The target is a bacterial NIPSNAP family containing protein.

Target sequence: MKYFFIAFACWALLTSCGTNKSTNTSNSKKMNTLFEIAINQSKEGQHQNFLDTRAKFVEVLGKEKATLNEGKWQPFFTVIPDLNLEQVLIGMTEWNSMQGFGEAATRLMPQKEAKDYFASFNPLAYVVLETLDGKPFDMESIKKEGLVVEFAIRKGKTDDAFGENREVFFNSLKSYDGYKFAREFKVHKLNEQGVPSLAENTQAVIIVWENPLKFQAAAQPIFGTKEYQNFAANLDVETYFASSPTK

Starting minibinder: SKRIEKYGRFKGFLNKSQARVFLKNVKEELDSDELREVAELIIEDNKFDEEEAKEIREKAEELVKEK

All structures and effects on binding here are computed predictions, with no experiment behind them.

## Mutant 1

In the binder's second helix, Gln18 rests on target Phe77 and Leu85 and hydrogen-bonds to the Thr78 backbone. Glu28 has no steady partner, and Glu29 grazes target Asn211 and Leu213. What does p.Gln18Tyr + p.Glu28Leu + p.Glu29Phe do?

Prediction: The modelled interaction gets much stronger, and all three swaps carry forward. Tyr18 adds a hydrogen bond to the target's Ile80 backbone, Leu28 meets Glu145, and Phe29 covers Gly146, Asn211 and Pro212. Burying more surface probably helps, though no single swap can take the credit.

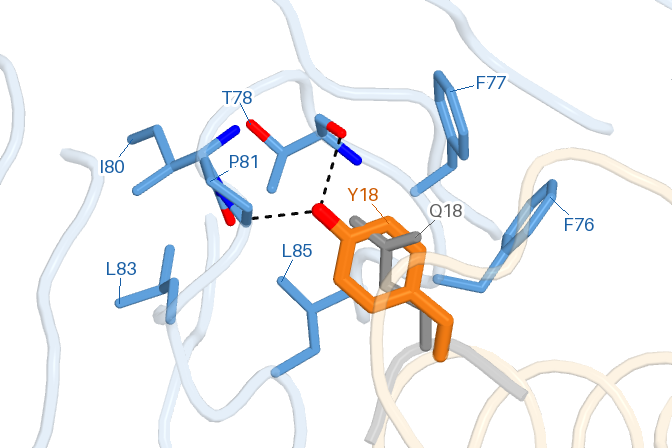
The p.Gln18Tyr swap near target Phe77, Thr78, Ile80 and Leu85, with the old side chain gray, the new one orange and target residues blue. Here and below, any dashes link polar atoms that lie close in one sampled model; the description keeps to bonds found in a majority of the models.

## Mutant 2

Binder Tyr18 lies against target Phe77, Thr78 and Leu85, bonding to the Thr78 and Ile80 backbone. What follows from p.Tyr18Gln?

Prediction: This mutant ranks far lower and has no reliable docked position. In this version of the binder, the ring or its hydroxyl seems to help anchor the complex, so tyrosine stays.

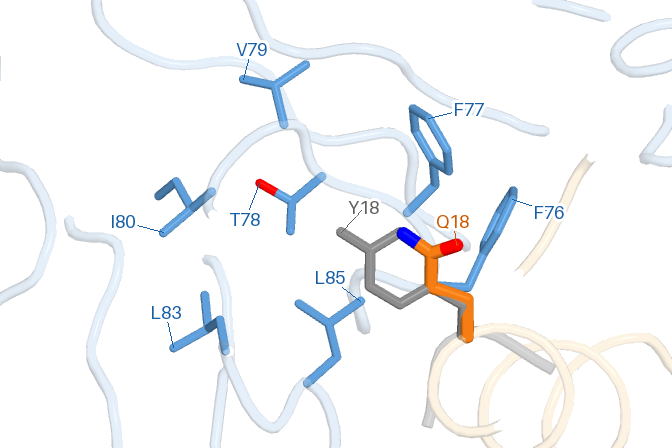
The p.Tyr18Gln swap near target Phe77, Thr78, Ile80 and Leu85.

## Mutant 3

In the binder's first helix, Tyr7 touches target Leu213 and Ala217. In the following loop, Phe10 touches target Leu213 and Gln216, and Gly12 brushes Phe77. How does p.Tyr7Asp + p.Phe10Tyr + p.Gly12Ser fare?

Prediction: The combination is predicted to destabilize the complex greatly. Asp7 has no lasting contact, Tyr10 keeps only target Gln216, and Ser12 makes only glancing contact. Uncovering the target's nonpolar Leu213 is a plausible cost, but the swaps cannot be separated.

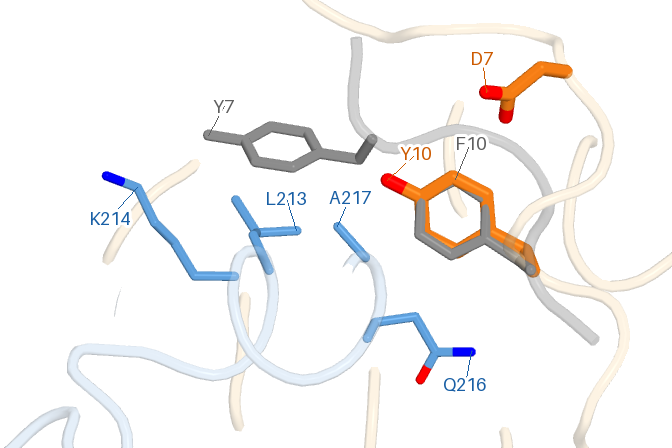
The p.Phe10Tyr and p.Tyr7Asp swaps near target Leu213, Gln216 and Ala217.

## Mutant 4

What if binder Tyr7, lying on target Leu213 and Ala217, changes alone, as p.Tyr7Lys?

Prediction: The modelled interaction gets much weaker. Lys7 finds no steady partner, and binder Phe10 also leaves target Leu213. A flexible, charged side chain appears to be a poor cover for this nonpolar patch.

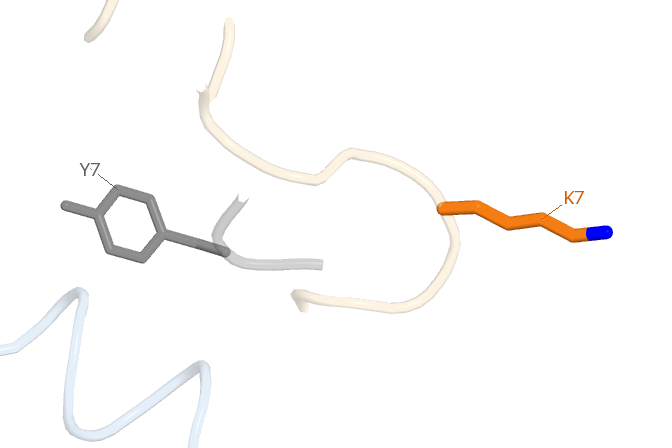
The p.Tyr7Lys swap, with the old binder laid onto the new pose and no target residue near enough to draw.

## Mutant 5

Binder Leu14, in the loop, touches target Pro81. In the second helix, Ser17 meets target Asn84 and bonds to the Leu85 backbone, while Phe29 covers Gly146, Asn211 and Pro212. Where does p.Leu14Gln + p.Ser17Phe + p.Phe29Tyr rank?

Prediction: It ranks far below the best design so far. Gln14 shifts to target Phe77 and Thr78, Phe17 packs against Gln74, Leu85 and Glu86 without serine's hydrogen bond, and Tyr29 retains only Asn211. Any of the lost contacts could be responsible.

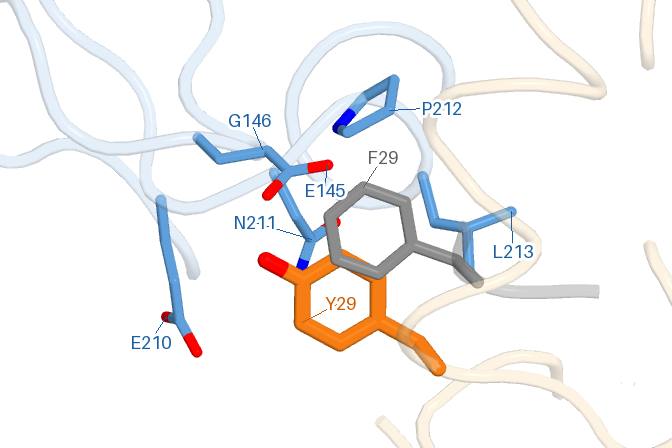
The p.Phe29Tyr swap near target Gly146, Asn211 and Pro212.

## Mutant 6

Binder Leu30 sits just past the second helix, against target Leu213. What happens with the larger side chain of p.Leu30Phe?

Prediction: A large destabilization is expected. Phe30 still reaches Leu213, but binder Phe10 loses that contact, Tyr7 leaves target Ala217, and Phe29 moves off Gly146. The extra bulk may displace its neighbours.

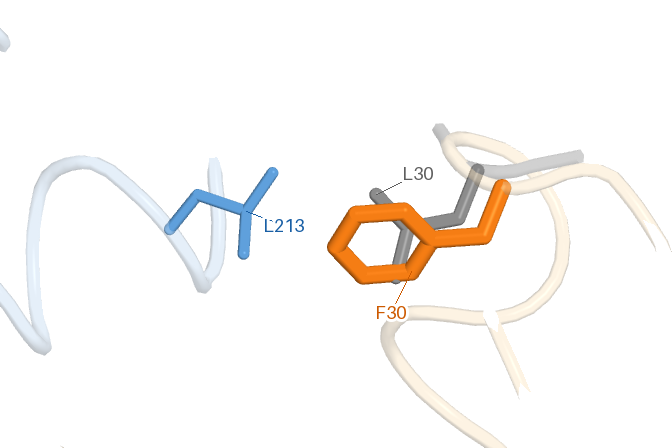
The p.Leu30Phe swap beside target Leu213.

## Mutant 7

Arg20, on the binder's second helix, forms a salt bridge with target Glu86. What comes of p.Arg20Glu?

Prediction: The modelled interaction becomes far weaker. Glu20 puts a negative charge next to Glu86, probably turning attraction into repulsion. Farther away, binder Tyr7 also loses its contacts.

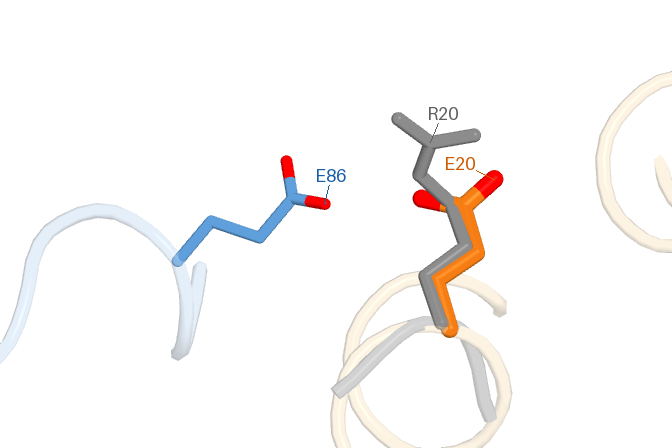
The p.Arg20Glu swap beside target Glu86.

## Mutant 8

Binder Tyr7 covers target Leu213 and Ala217, Tyr18 bonds to the target backbone at Thr78 and Ile80, and Arg20 pairs with Glu86. How does p.Tyr7Leu + p.Tyr18Trp + p.Arg20Leu compare?

Prediction: This mutant ranks much lower. Leu7 holds only target Leu213, Trp18 keeps its packing but bonds to the Leu83 backbone instead, and Leu20 hardly reaches Glu86. Nonpolar surface may be a poor substitute for specific polar pairings, although the blame cannot be divided.

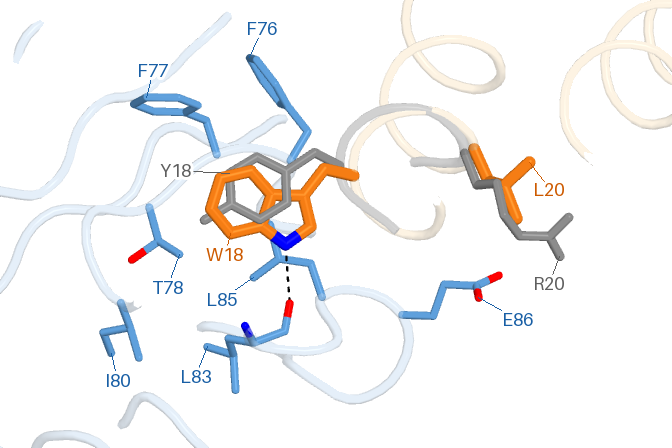
The p.Tyr18Trp and p.Arg20Leu swaps near target Phe77, Thr78, Leu83 and Glu86.

## Mutant 9

Binder Phe29 spreads over target Gly146, Asn211 and Pro212. What is the effect of p.Phe29Asp?

Prediction: The swap is predicted to destabilize the complex severely, leaving no dependable pose. A short, charged side chain presumably cannot replace a ring lying against glycine and proline.

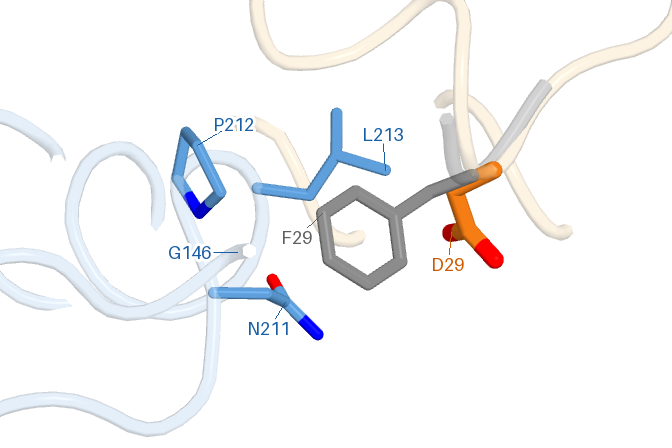
The p.Phe29Asp mutant laid onto the earlier design's pose, near target Gly146, Asn211 and Pro212.

## Mutant 10

Phe22, in the binder's second helix, contacts target Phe76, Pro212 and Gln216. What does p.Phe22Ile, also nonpolar, do there?

Prediction: The design ranks far lower, and its placement on the target becomes uncertain. Isoleucine is shorter and branches near the backbone, so it may fail to span these partners.

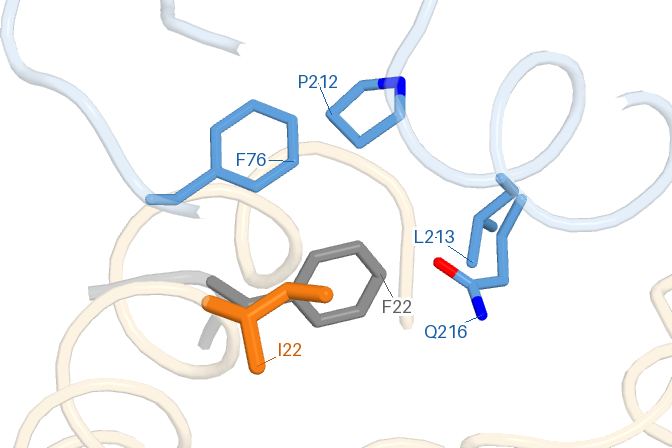
The p.Phe22Ile swap near target Phe76, Pro212 and Gln216.

## Mutant 11

The binder's loop residue Phe10 rests on target Leu213 and Gln216. How does p.Phe10Ile turn out?

Prediction: The modelled interaction weakens sharply. Ile10 keeps Gln216 but misses Leu213, as Tyr10 did, and binder Tyr7 slips off target Ala217. Phenylalanine seems to offer the reach and nonpolar tip that suit this spot.

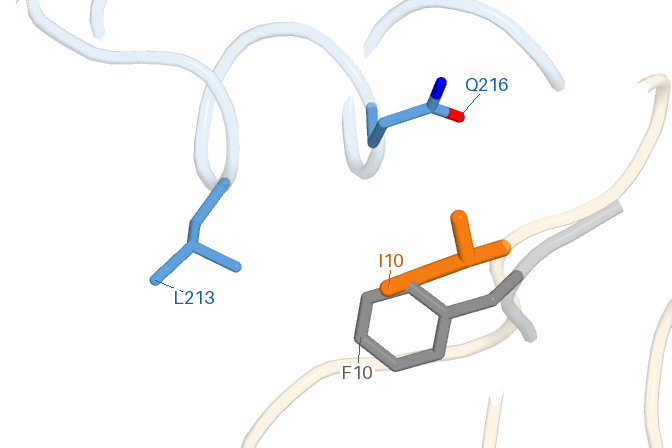
The p.Phe10Ile swap near target Leu213 and Gln216.

## Mutant 12

Binder Phe22 still bridges target Phe76, Pro212 and Gln216. Leucine favors helices more than isoleucine does, so what about p.Phe22Leu?

Prediction: It too ranks far lower, with no trustworthy pose. Together these results suggest that the site needs the size or flat face of a ring.

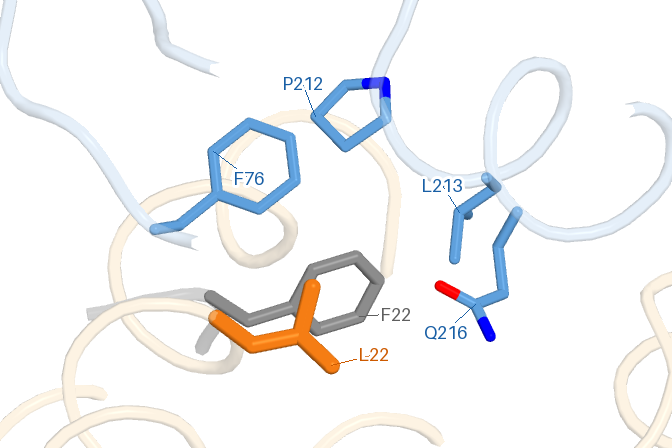
The p.Phe22Leu swap near target Phe76, Pro212 and Gln216.

## Mutant 13

Asn15, in the binder's loop, hydrogen-bonds to the target backbone at Pro81 and Leu83. What results from p.Asn15Met?

Prediction: Methionine is predicted to destabilize the complex greatly. It touches target Asp82 and Leu83 without those bonds, and binder Leu14 loses target Pro81. The asparagine amide likely holds the two loops together.

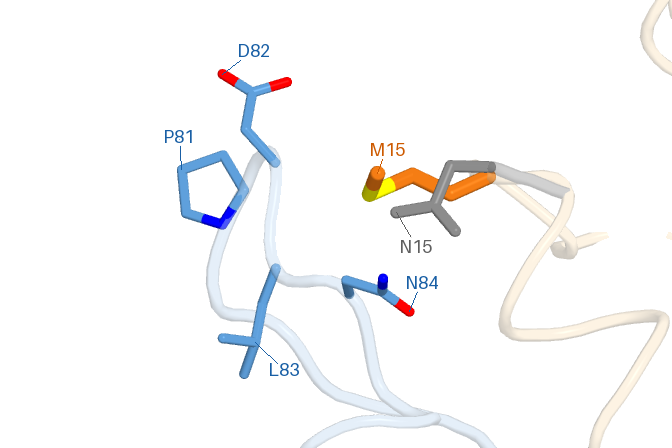
The p.Asn15Met swap near target Pro81, Asp82 and Leu83.

## Mutant 14

Asn25, on the binder's second helix, touches Ser244 in a target strand. What does p.Asn25Phe bring?

Prediction: The swap is predicted to stabilize the complex, and this mutant becomes the best design so far. Phe25 reaches target Gln74, Phe76, Ser244 and Thr246, while binder Lys24 gains a hydrogen bond to Gln74. The ring probably covers surface that asparagine left open.

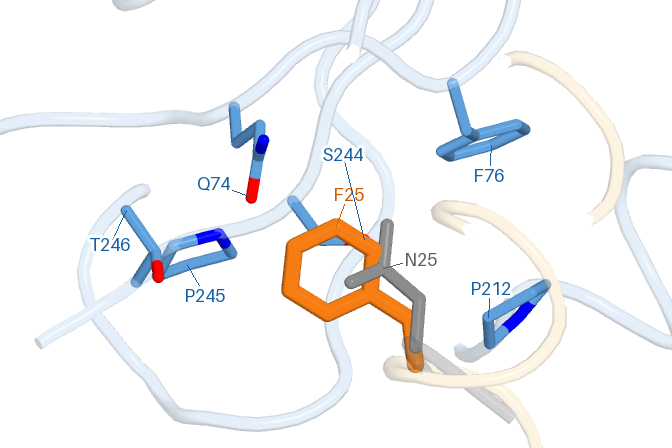
The p.Asn25Phe swap near target Gln74, Phe76, Ser244 and Thr246.

## Mutant 15

Binder Tyr18 now packs against target Phe76, Phe77, Thr78 and Leu85, still bonding to the Thr78 and Ile80 backbone. How does p.Tyr18Met fare?

Prediction: The modelled interaction gets much weaker. Met18 has the same packing partners but no hydrogen bonds, and contacts along the binder's loop rearrange. A polar group for the target backbone appears to matter here.

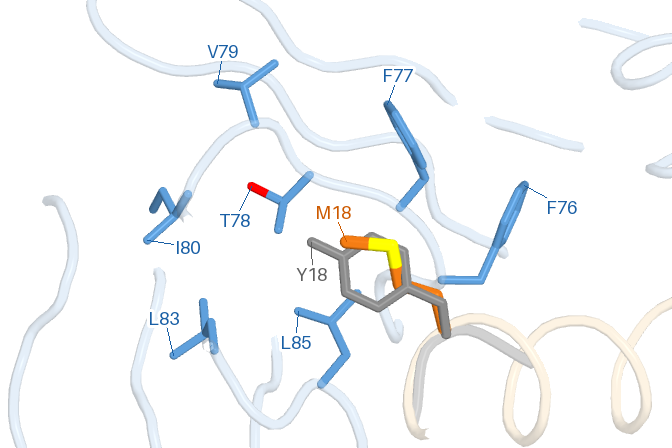
The p.Tyr18Met swap near target Phe76, Phe77, Thr78 and Leu85.

## Mutant 16

Lys11, in the binder's loop, bonds to target Gln216 through its own backbone. What does p.Lys11Gln do?

Prediction: The ranking is essentially unchanged, and lysine stays. Gln11 makes the same bond, which likely explains why the side chain matters little.

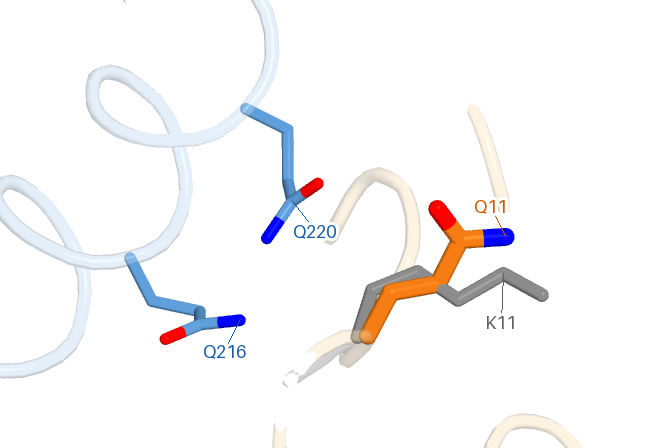
The p.Lys11Gln swap near target Gln216 and Gln220.

## Mutant 17

Binder Tyr18 still sits among target Phe76, Phe77 and Leu85, bonded to the Thr78 and Ile80 backbone. With Phe25 in the binder, what does p.Tyr18Gln do?

Prediction: This time it ranks higher, and glutamine carries forward. Gln18 keeps that packing and the Thr78 bond that methionine lacked, but gives up Ile80. Only Phe25 distinguishes this from mutant 2, so its added grip may make tyrosine dispensable. The contacts do not explain why glutamine comes out ahead.

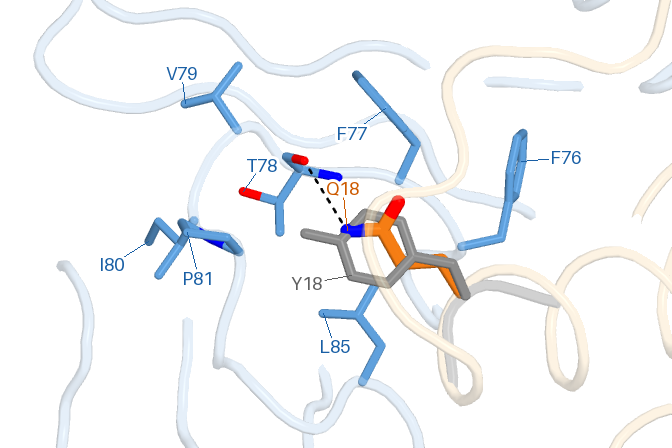
The p.Tyr18Gln swap near target Phe76, Phe77, Thr78 and Leu85.

## Mutant 18

Binder Phe25 covers target Gln74, Phe76, Ser244 and Thr246. Where does p.Phe25His land?

Prediction: The modelled interaction gets weaker, so phenylalanine stays. His25 keeps Phe76 and Ser244 and bonds to the Gln74 backbone, but loses Thr246. Like asparagine, it is smaller and more polar, and probably covers the patch less well.

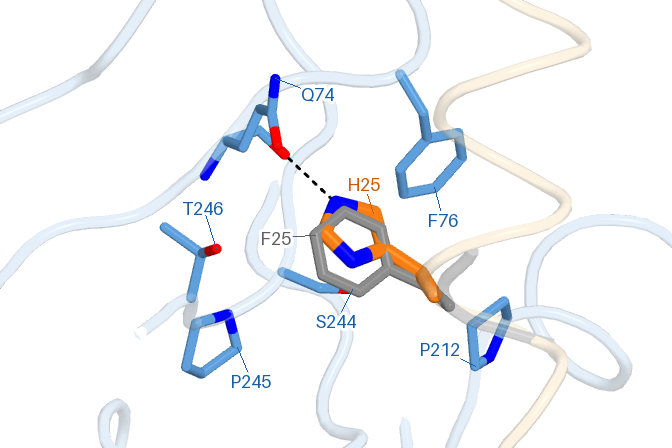
The p.Phe25His swap near target Gln74, Phe76, Ser244 and Thr246.

## What the predictions favor

The best design overall is mutant 17, which carries p.Asn25Phe + p.Glu28Leu + p.Glu29Phe. It ranks far above the start and has a confidently predicted interface.

Final sequence: SKRIEKYGRFKGFLNKSQARVFLKFVKLFLDSDELREVAELIIEDNKFDEEEAKEIREKAEELVKEK

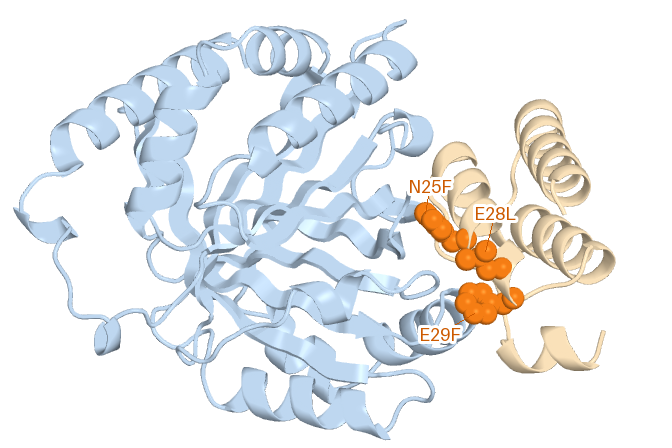
The final complex, with the target pale blue, the binder pale orange and side chains that differ from the start as orange spheres.

The predictions favor a row of phenylalanines on the binder's second helix: Phe22 against target Phe76 and Pro212, Phe25 over Phe76 and Ser244, and Phe29 on Gly146 and Pro212. Around target Leu213, they favor binder Tyr7, Phe10 and the more compact Leu30. Binder Leu28 touches target Glu145, but its contribution is never isolated.

The target's stretch from Thr78 to Glu86 calls for polar partners. Binder Asn15 and Gln18 bond to its backbone, and Arg20 supplies a positive charge for Glu86. The choice between glutamine and tyrosine at binder position 18 depends on position 25, while position 11 accepts lysine or glutamine.

In the binder, the predictions argue against charge at 7 or 29, an acid at 20, smaller side chains at 10, 22 or 25, extra bulk at 30, and giving up hydrogen bonds to the target backbone for nonpolar packing at 15 or 18.